# Design review: a nanobody against a Leucobacter AcrR family regulator

A lone histidine marks this site, sitting on a helix lined with acidic side chains. The target is an AcrR family transcriptional regulator from Leucobacter, and the binder is a 120-residue nanobody. All structures and changes in binding described here are computed predictions, not measurements.

Target sequence: MTERRARRKPGENRARLVQAGLHEFGLYGYQGASTARIAARAEVPQPHVYTNFTGKPELFLACLDEALDRVHTRDTALLAAAELLIYQALATALDPDHGAVIRHRLADVLTPAHRDQIVLAAASRLARGELLGE

Starting nanobody: QVQLQESGGGLVQAGGSLRLSCAASGSITSIYSMGWYRQAPGKQRELVAHSSRSGVTIYADSVKGRFTISRDNAKNTVYLQMNSLKPEDTAVYYCNAFISAKGRGPRDYWGQGTQVTVSS

Co-folded model of the target and the binder:
Amino acid sequence: MTERRARRKPGENRARLVQAGLHEFGLYGYQGASTARIAARAEVPQPHVYTNFTGKPELFLACLDEALDRVHTRDTALLAAAELLIYQALATALDPDHGAVIRHRLADVLTPAHRDQIVLAAASRLARGELLGE
Amino acid sequence: QVQLQESGGGLVQAGGSLRLSCAASGSITSIYSMGWYRQAPGKQRELVAHSSRSGVTIYADSVKGRFTISRDNAKNTVYLQMNSLKPEDTAVYYCNAFISAKGRGPRDYWGQGTQVTVSS
């Protein structure tokens, strides 16, 4: 097997996977996203997902933490993806398997006013058909 | 209580290098992110570099390729390696961190700042 790309420094694949996951989870939601597509978007071999994360739930929570950091810092790069992921996380919070962790993470970081602003921004993008830069 | 302590500032000639350090201490549950801002006299504080828990980094356009942010999570410490310094990099550099302290959700903490002066 010939891999043309230079090997990355420790931690770079994790960061690339999280950035790709922001897009994929934001676009497709928790259930619609797959680790295979996230790996492809990150340009990371799929087995390396599992060297960085125990599975899709841990990857999703890492992406949620990244999204919360982005809306807090107000960095405009990936802000749309971060807001859309938070919107999708609210929908996923009704899932009994993941809901309590997600609700706790959201309440820890976001005031109700900020949460409502994020929801409105994400829903408005969806209503206009404005998807993440595909 | 959470405190951030910066070190490593100083006077350096243009083209030189400096490495800033910032250590977080106190009742820390988790650190979401750490980063560096700077403020020159008469200017607004601006983001220089930011590192999230997952290792995603953000740099101001003016420092890309010259500055490198890194973290030592075991020491709750963030570093800023500043190479090819220019007089326009002269500023007070502030450490910032988004930290959950015991019994609270995450909040911003700021260091007191360290002066970096780059002479021609």

Numbering is sequential along each chain, with no antibody scheme. Every mutation is in the binder, and each trial is made from and compared with the running best. Both chains have a D108.

## The CDR2 turn and the histidine patch

Trial 1 pairs G55->I with D108->L. In CDR2, G55 only grazes target A15, while the binder's D108, in CDR3, rests against target H72 and hydrogen-bonds to it. The change seems to hurt predicted binding badly. No reliable pose emerges, and the effects of the two mutations cannot be separated.

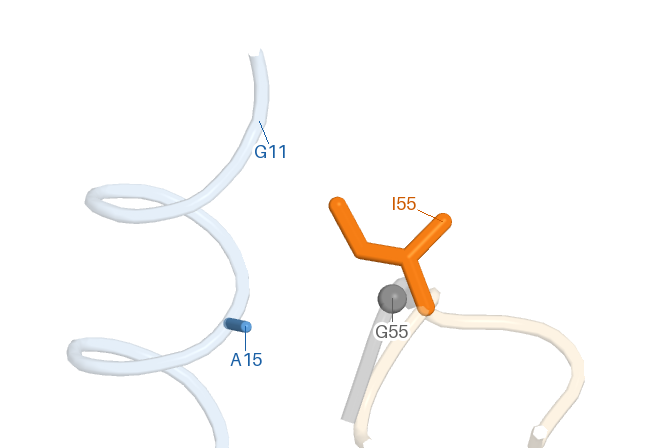
G55->I near target G11 and A15, with the old side chain in gray, the new one in orange and target residues in blue. The close-ups each come from a single predicted structure, whose polar contacts are dashed; some don't hold up in repeat predictions, and the text doesn't count them.

Trial 2 makes D108->S alone, replacing the same partner of target H72. The computed verdict is a large loss, again without a dependable pose. Serine and leucine both lack the carboxylate, which suggests that the histidine needs this acidic partner.

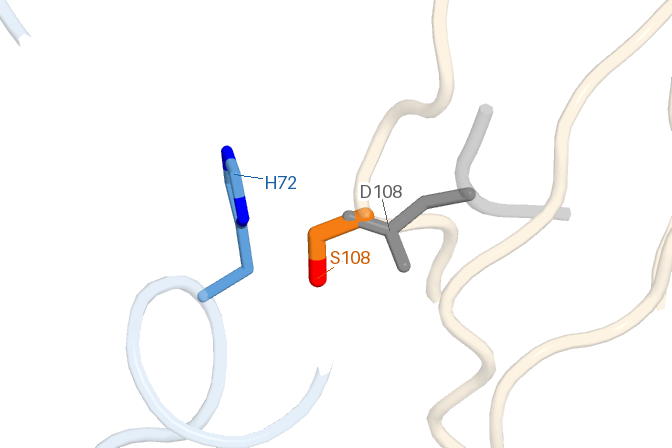
Binder D108->S beside target H72.

Trial 3 makes F98->Y in CDR3, where the phenyl ring lies against target H72 and V109. The variant shows a large loss of predicted affinity. It cannot be placed with confidence, but the added hydroxyl may be costly to bury here.

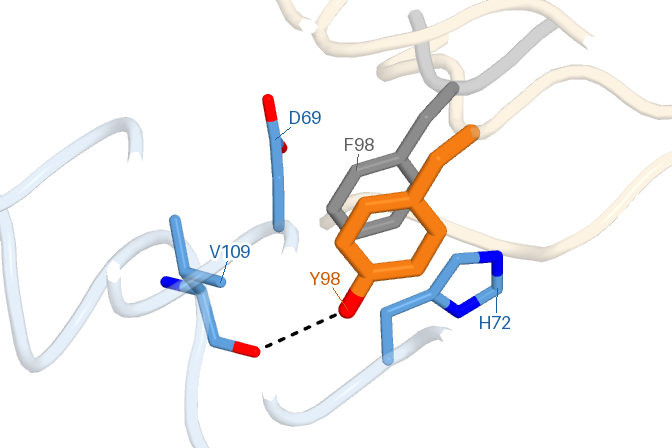
F98->Y with target D69, H72 and V109.

Trial 4 combines Y32->N in CDR1 with P106->N in CDR3. Both old rings touch target V109, and the proline also meets target D108. This pair tends to worsen modelled binding sharply and leaves no convincing pose. Small polar amides plausibly cover the valine poorly, though either mutation could be responsible.

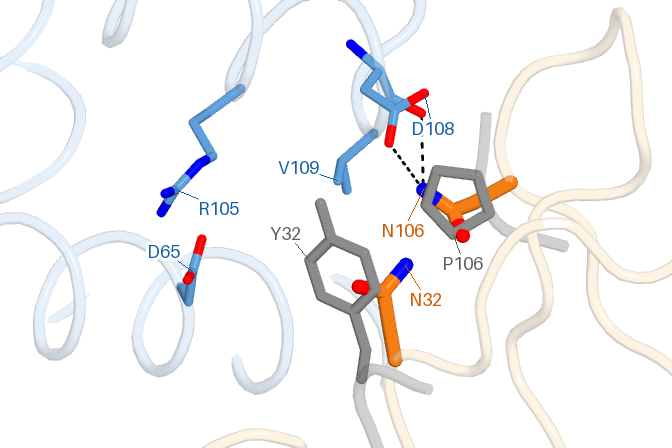
Y32->N and P106->N with target D65, R105, D108 and V109.

## The acidic helix and its flanks

Trial 5 makes S54->E in CDR2, where serine sits against target V18. The predicted outcome is a much less stable complex, with no settled pose. Glutamate may be too long for the space, and it would bring negative charge near target E66.

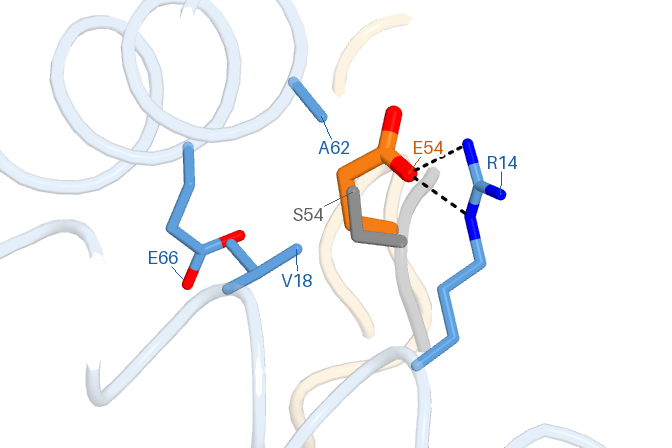
S54->E among target R14, V18, A62 and E66.

Trial 6 joins S33->Y to G55->Y. S33, in CDR1, hydrogen-bonds to target D69, and G55 brushes target A15. The change appears to do severe harm to predicted binding. With no trustworthy pose, crowding by either ring is only a guess.

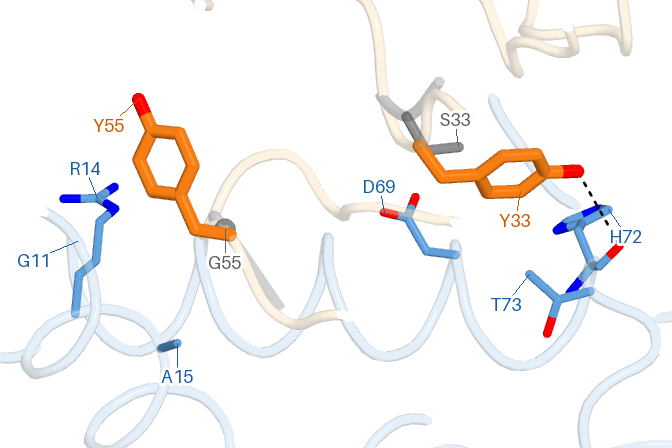
S33->Y and G55->Y with target residues including A15, D69 and H72.

Trial 7 makes I58->R in CDR2, where isoleucine leans on target R70 and D75. The verdict is a predicted gain, and this becomes the running best. R58 keeps both contacts, forms salt bridges with target D69 and D75, and hydrogen-bonds to target T73. Pairing with the acids probably outweighs repulsion from target R70. Binder H50, S52 and R53 also gain packing against the acidic helix, while S33 loses its bond to target D69 and S54 leaves target V18.

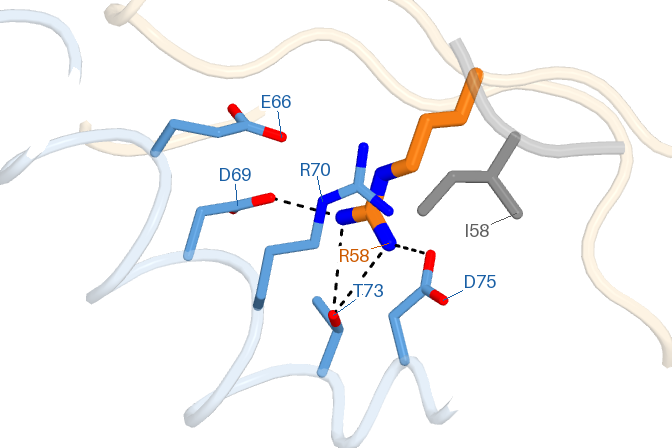
I58->R with target E66, D69, R70, T73 and D75.

Trial 8 makes S100->K and P106->A in CDR3. S100 has no lasting contact, and P106 touches target D108. The variant gains predicted affinity, and both mutations carry forward. K100 forms a salt bridge with target D108, A106 makes a backbone-to-backbone hydrogen bond to it, and binder Y32 now touches it too. Lysine supplies a complementary charge and alanine the backbone NH that proline lacks, so either or both could explain the gain.

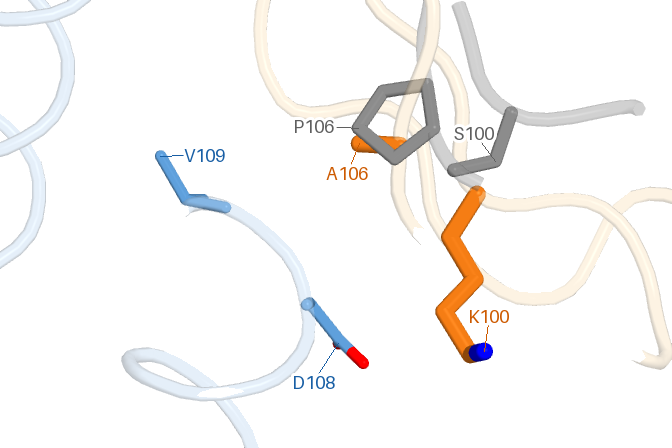
S100->K and P106->A beside target D108 and V109.

Trial 9 makes S54->R. In the running best, this serine nestles against target D65 and E66, hydrogen-bonds to the latter and has a backbone hydrogen bond with target R14. The mutation tends to worsen computed binding greatly, and no credible pose remains. Since long side chains of both charges fail here, limited room or loss of the serine hydroxyl is a likelier cause than charge.

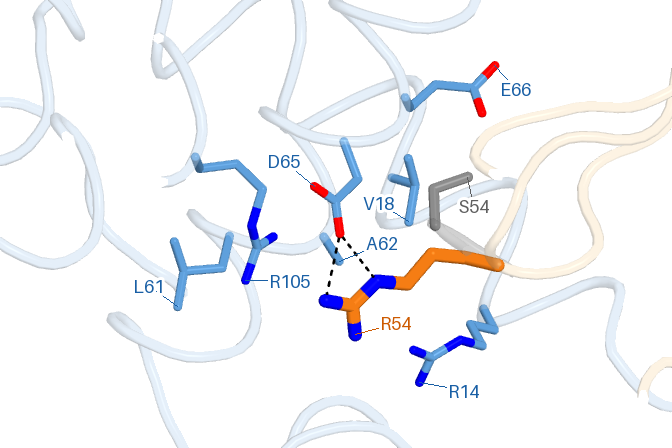
S54->R among target residues including R14, V18, D65 and E66.

Trial 10 combines S30->R in CDR1 with V56->I in CDR2. S30 has no steady partner, while V56 lies against target A15, V18 and E66. The modelled outcome is a more stable complex, and both mutations join the running best. R30 forms a salt bridge with target D65 and touches target R105 despite their like charges, while I56 extends the valine's contacts to target Q19. The charge pair, the fuller packing or both may help.

Nearby, binder S33 and S54 recover their starting contacts, Y32 trades target D108 for target D65, and H50 loses its packing against target D69.

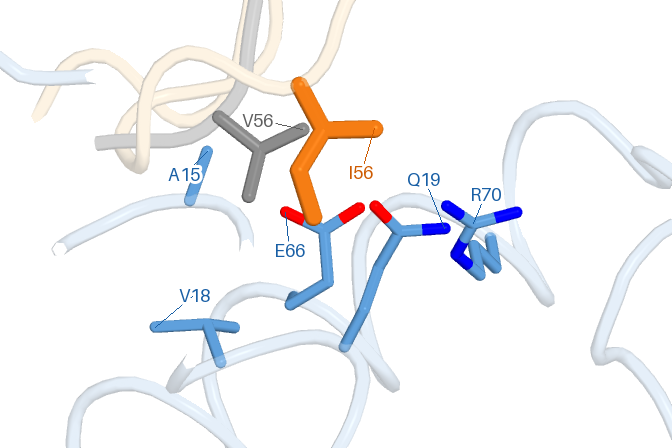
V56->I with target A15, V18, Q19, E66 and R70.

Trial 11 makes R53->G in CDR2. This arginine has a salt bridge with target D65 in the starting design but now only skims it. The change seems to do little to predicted binding, so R53 stays. Glycine makes no steady contact, and the arginine may be dispensable because binder R30 now pairs with that aspartate.

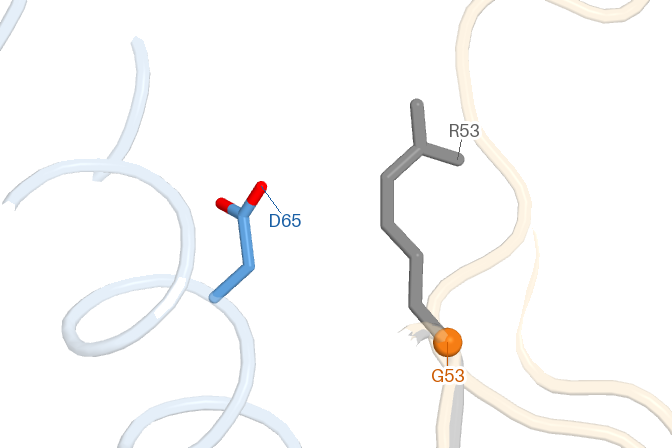
R53->G beside target D65.

## The central ring and the outer aspartates

Trial 12 pairs R58->N with F98->I. R58 holds a salt bridge to target D75, and F98 spans target H72 and V109. The verdict is a large predicted loss. N58 only grazes target R70 and D75, and I98 keeps the histidine but misses the valine. Binder L47 reaches target D75, but R30 stops packing against target R105, and the hydrogen bonds from binder H50 to target D69 and binder D108 to target H72 disappear. Both shorter side chains may contribute.

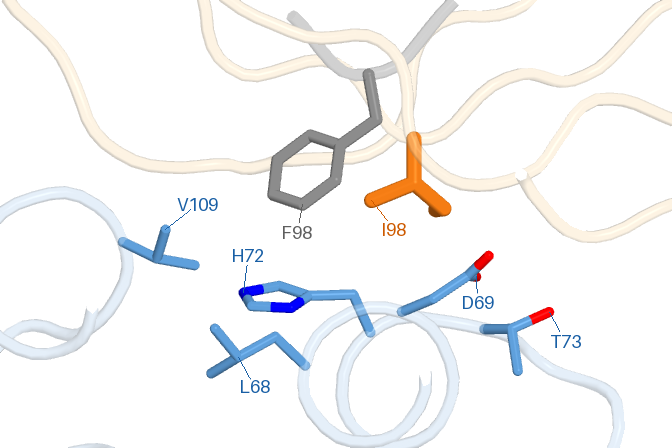
F98->I with target L68, D69, H72, T73 and V109.

Trial 13 combines S52->D with F98->Y. S52, in CDR2, hydrogen-bonds to target E66, while F98 covers target H72 and V109. The variant suffers a steep loss of predicted affinity and has no reliable pose. Aspartate could repel target E66, but F98->Y is damaging alone in the starting design, so the cost of S52->D is unknown.

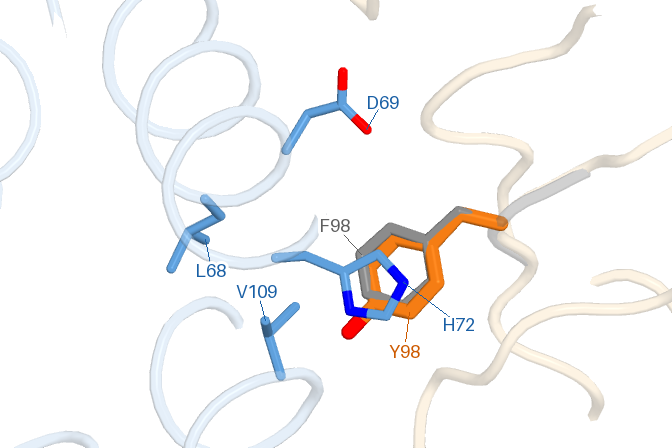
F98->Y, with the variant laid onto the earlier design's pose, near target L68, D69, H72 and V109.

Trial 14 makes K100->N and G105->P in CDR3. K100 forms a salt bridge with target D108, which G105 just brushes. This pair tends to leave modelled binding about where it is, and neither mutation is kept. N100 still touches the aspartate without the charge pair, and P105 remains marginal. The salt bridge may therefore matter little, unless proline offsets its loss.

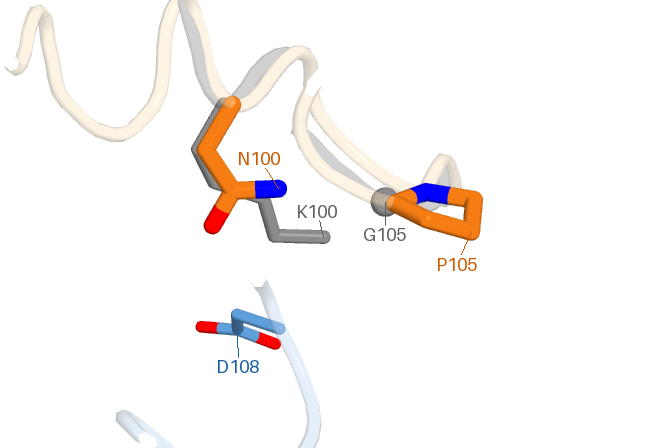
K100->N and G105->P beside target D108.

Trial 15 combines F98->Y with K100->I, changing the ring against target H72 and V109 and the lysine paired with target D108. The predicted outcome is a less stable complex. Y98 keeps both contacts, and I100 touches the aspartate without a salt bridge. A poorly accommodated hydroxyl would fit the other tyrosine variants, though the contacts do not show this, and a nonpolar group beside a carboxylate may also carry a cost.

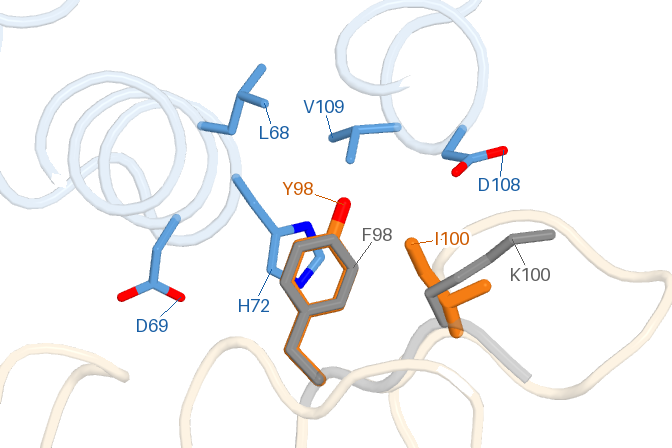
F98->Y and K100->I with target L68, D69, H72, D108 and V109.

Trial 16 makes R58->H and A106->K. R58 pairs with target D75, while A106 bonds to the backbone of target D108 and rests on target V109. The change seems to hurt predicted binding greatly, and the pose shifts. H58 hydrogen-bonds to target D75 and touches target L78, while K106 loses the backbone bond and only skims the alanine's partners. Binder R30 leaves target D65 and R105. New contacts, including a salt bridge from binder R53 to target D69, apparently do not compensate. Lost charge at position 58 or added bulk at 106 could be responsible.

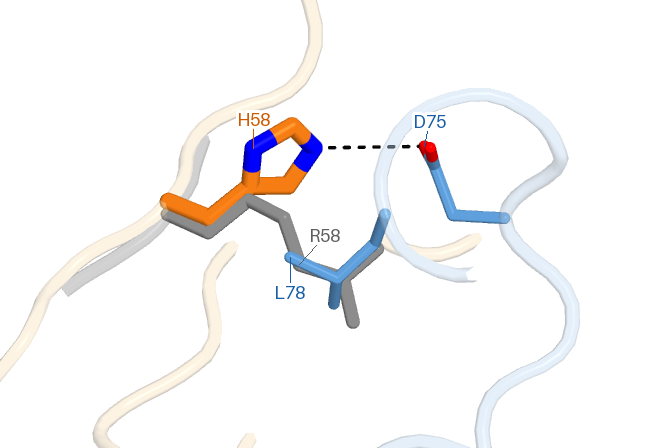
R58->H near target D75 and L78, with the old binder laid onto the new pose.

## The whole interface

The best design overall comes from trial 10 and carries S30->R, V56->I, I58->R, S100->K and P106->A. It is predicted to bind far better than the start, with a confidently modelled interface.

Final nanobody: QVQLQESGGGLVQAGGSLRLSCAASGSITRIYSMGWYRQAPGKQRELVAHSSRSGITRYADSVKGRFTISRDNAKNTVYLQMNSLKPEDTAVYYCNAFIKAKGRGARDYWGQGTQVTVSS

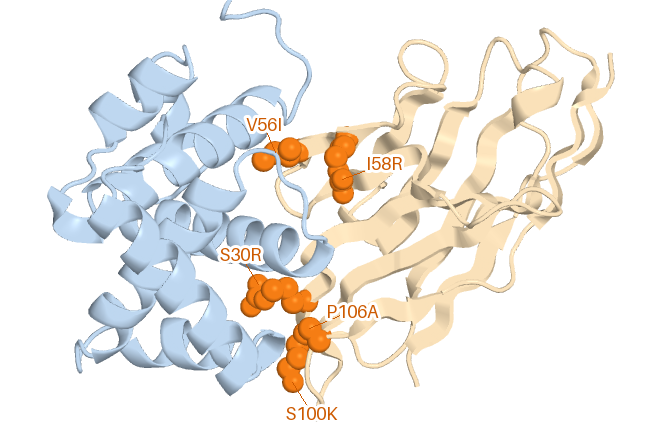
The final complex, with the target in pale blue, the binder in pale orange and side chains that differ from the start as orange spheres.

The predictions favor long, positive side chains where they can reach the target's aspartates. Binder R58 against target D75 is the clearest case. R30 and the nonpolar I56 are supported only together, as are K100 and the small A106, and the lysine looks replaceable by asparagine when G105->P accompanies it. Binder R53 appears optional in the final design.

Around target H72 and V109, the models favor phenylalanine at binder position 98, aspartate at 108 and probably tyrosine at 32. Along the acidic helix, they favor keeping the binder's polar S33, H50, S52 and S54. They argue against tyrosine at 98, removing the acid at 108 and long side chains at 54. Bulk at 33, 55 or 106 and an acid at 52 also look risky, although that evidence comes only from paired mutations.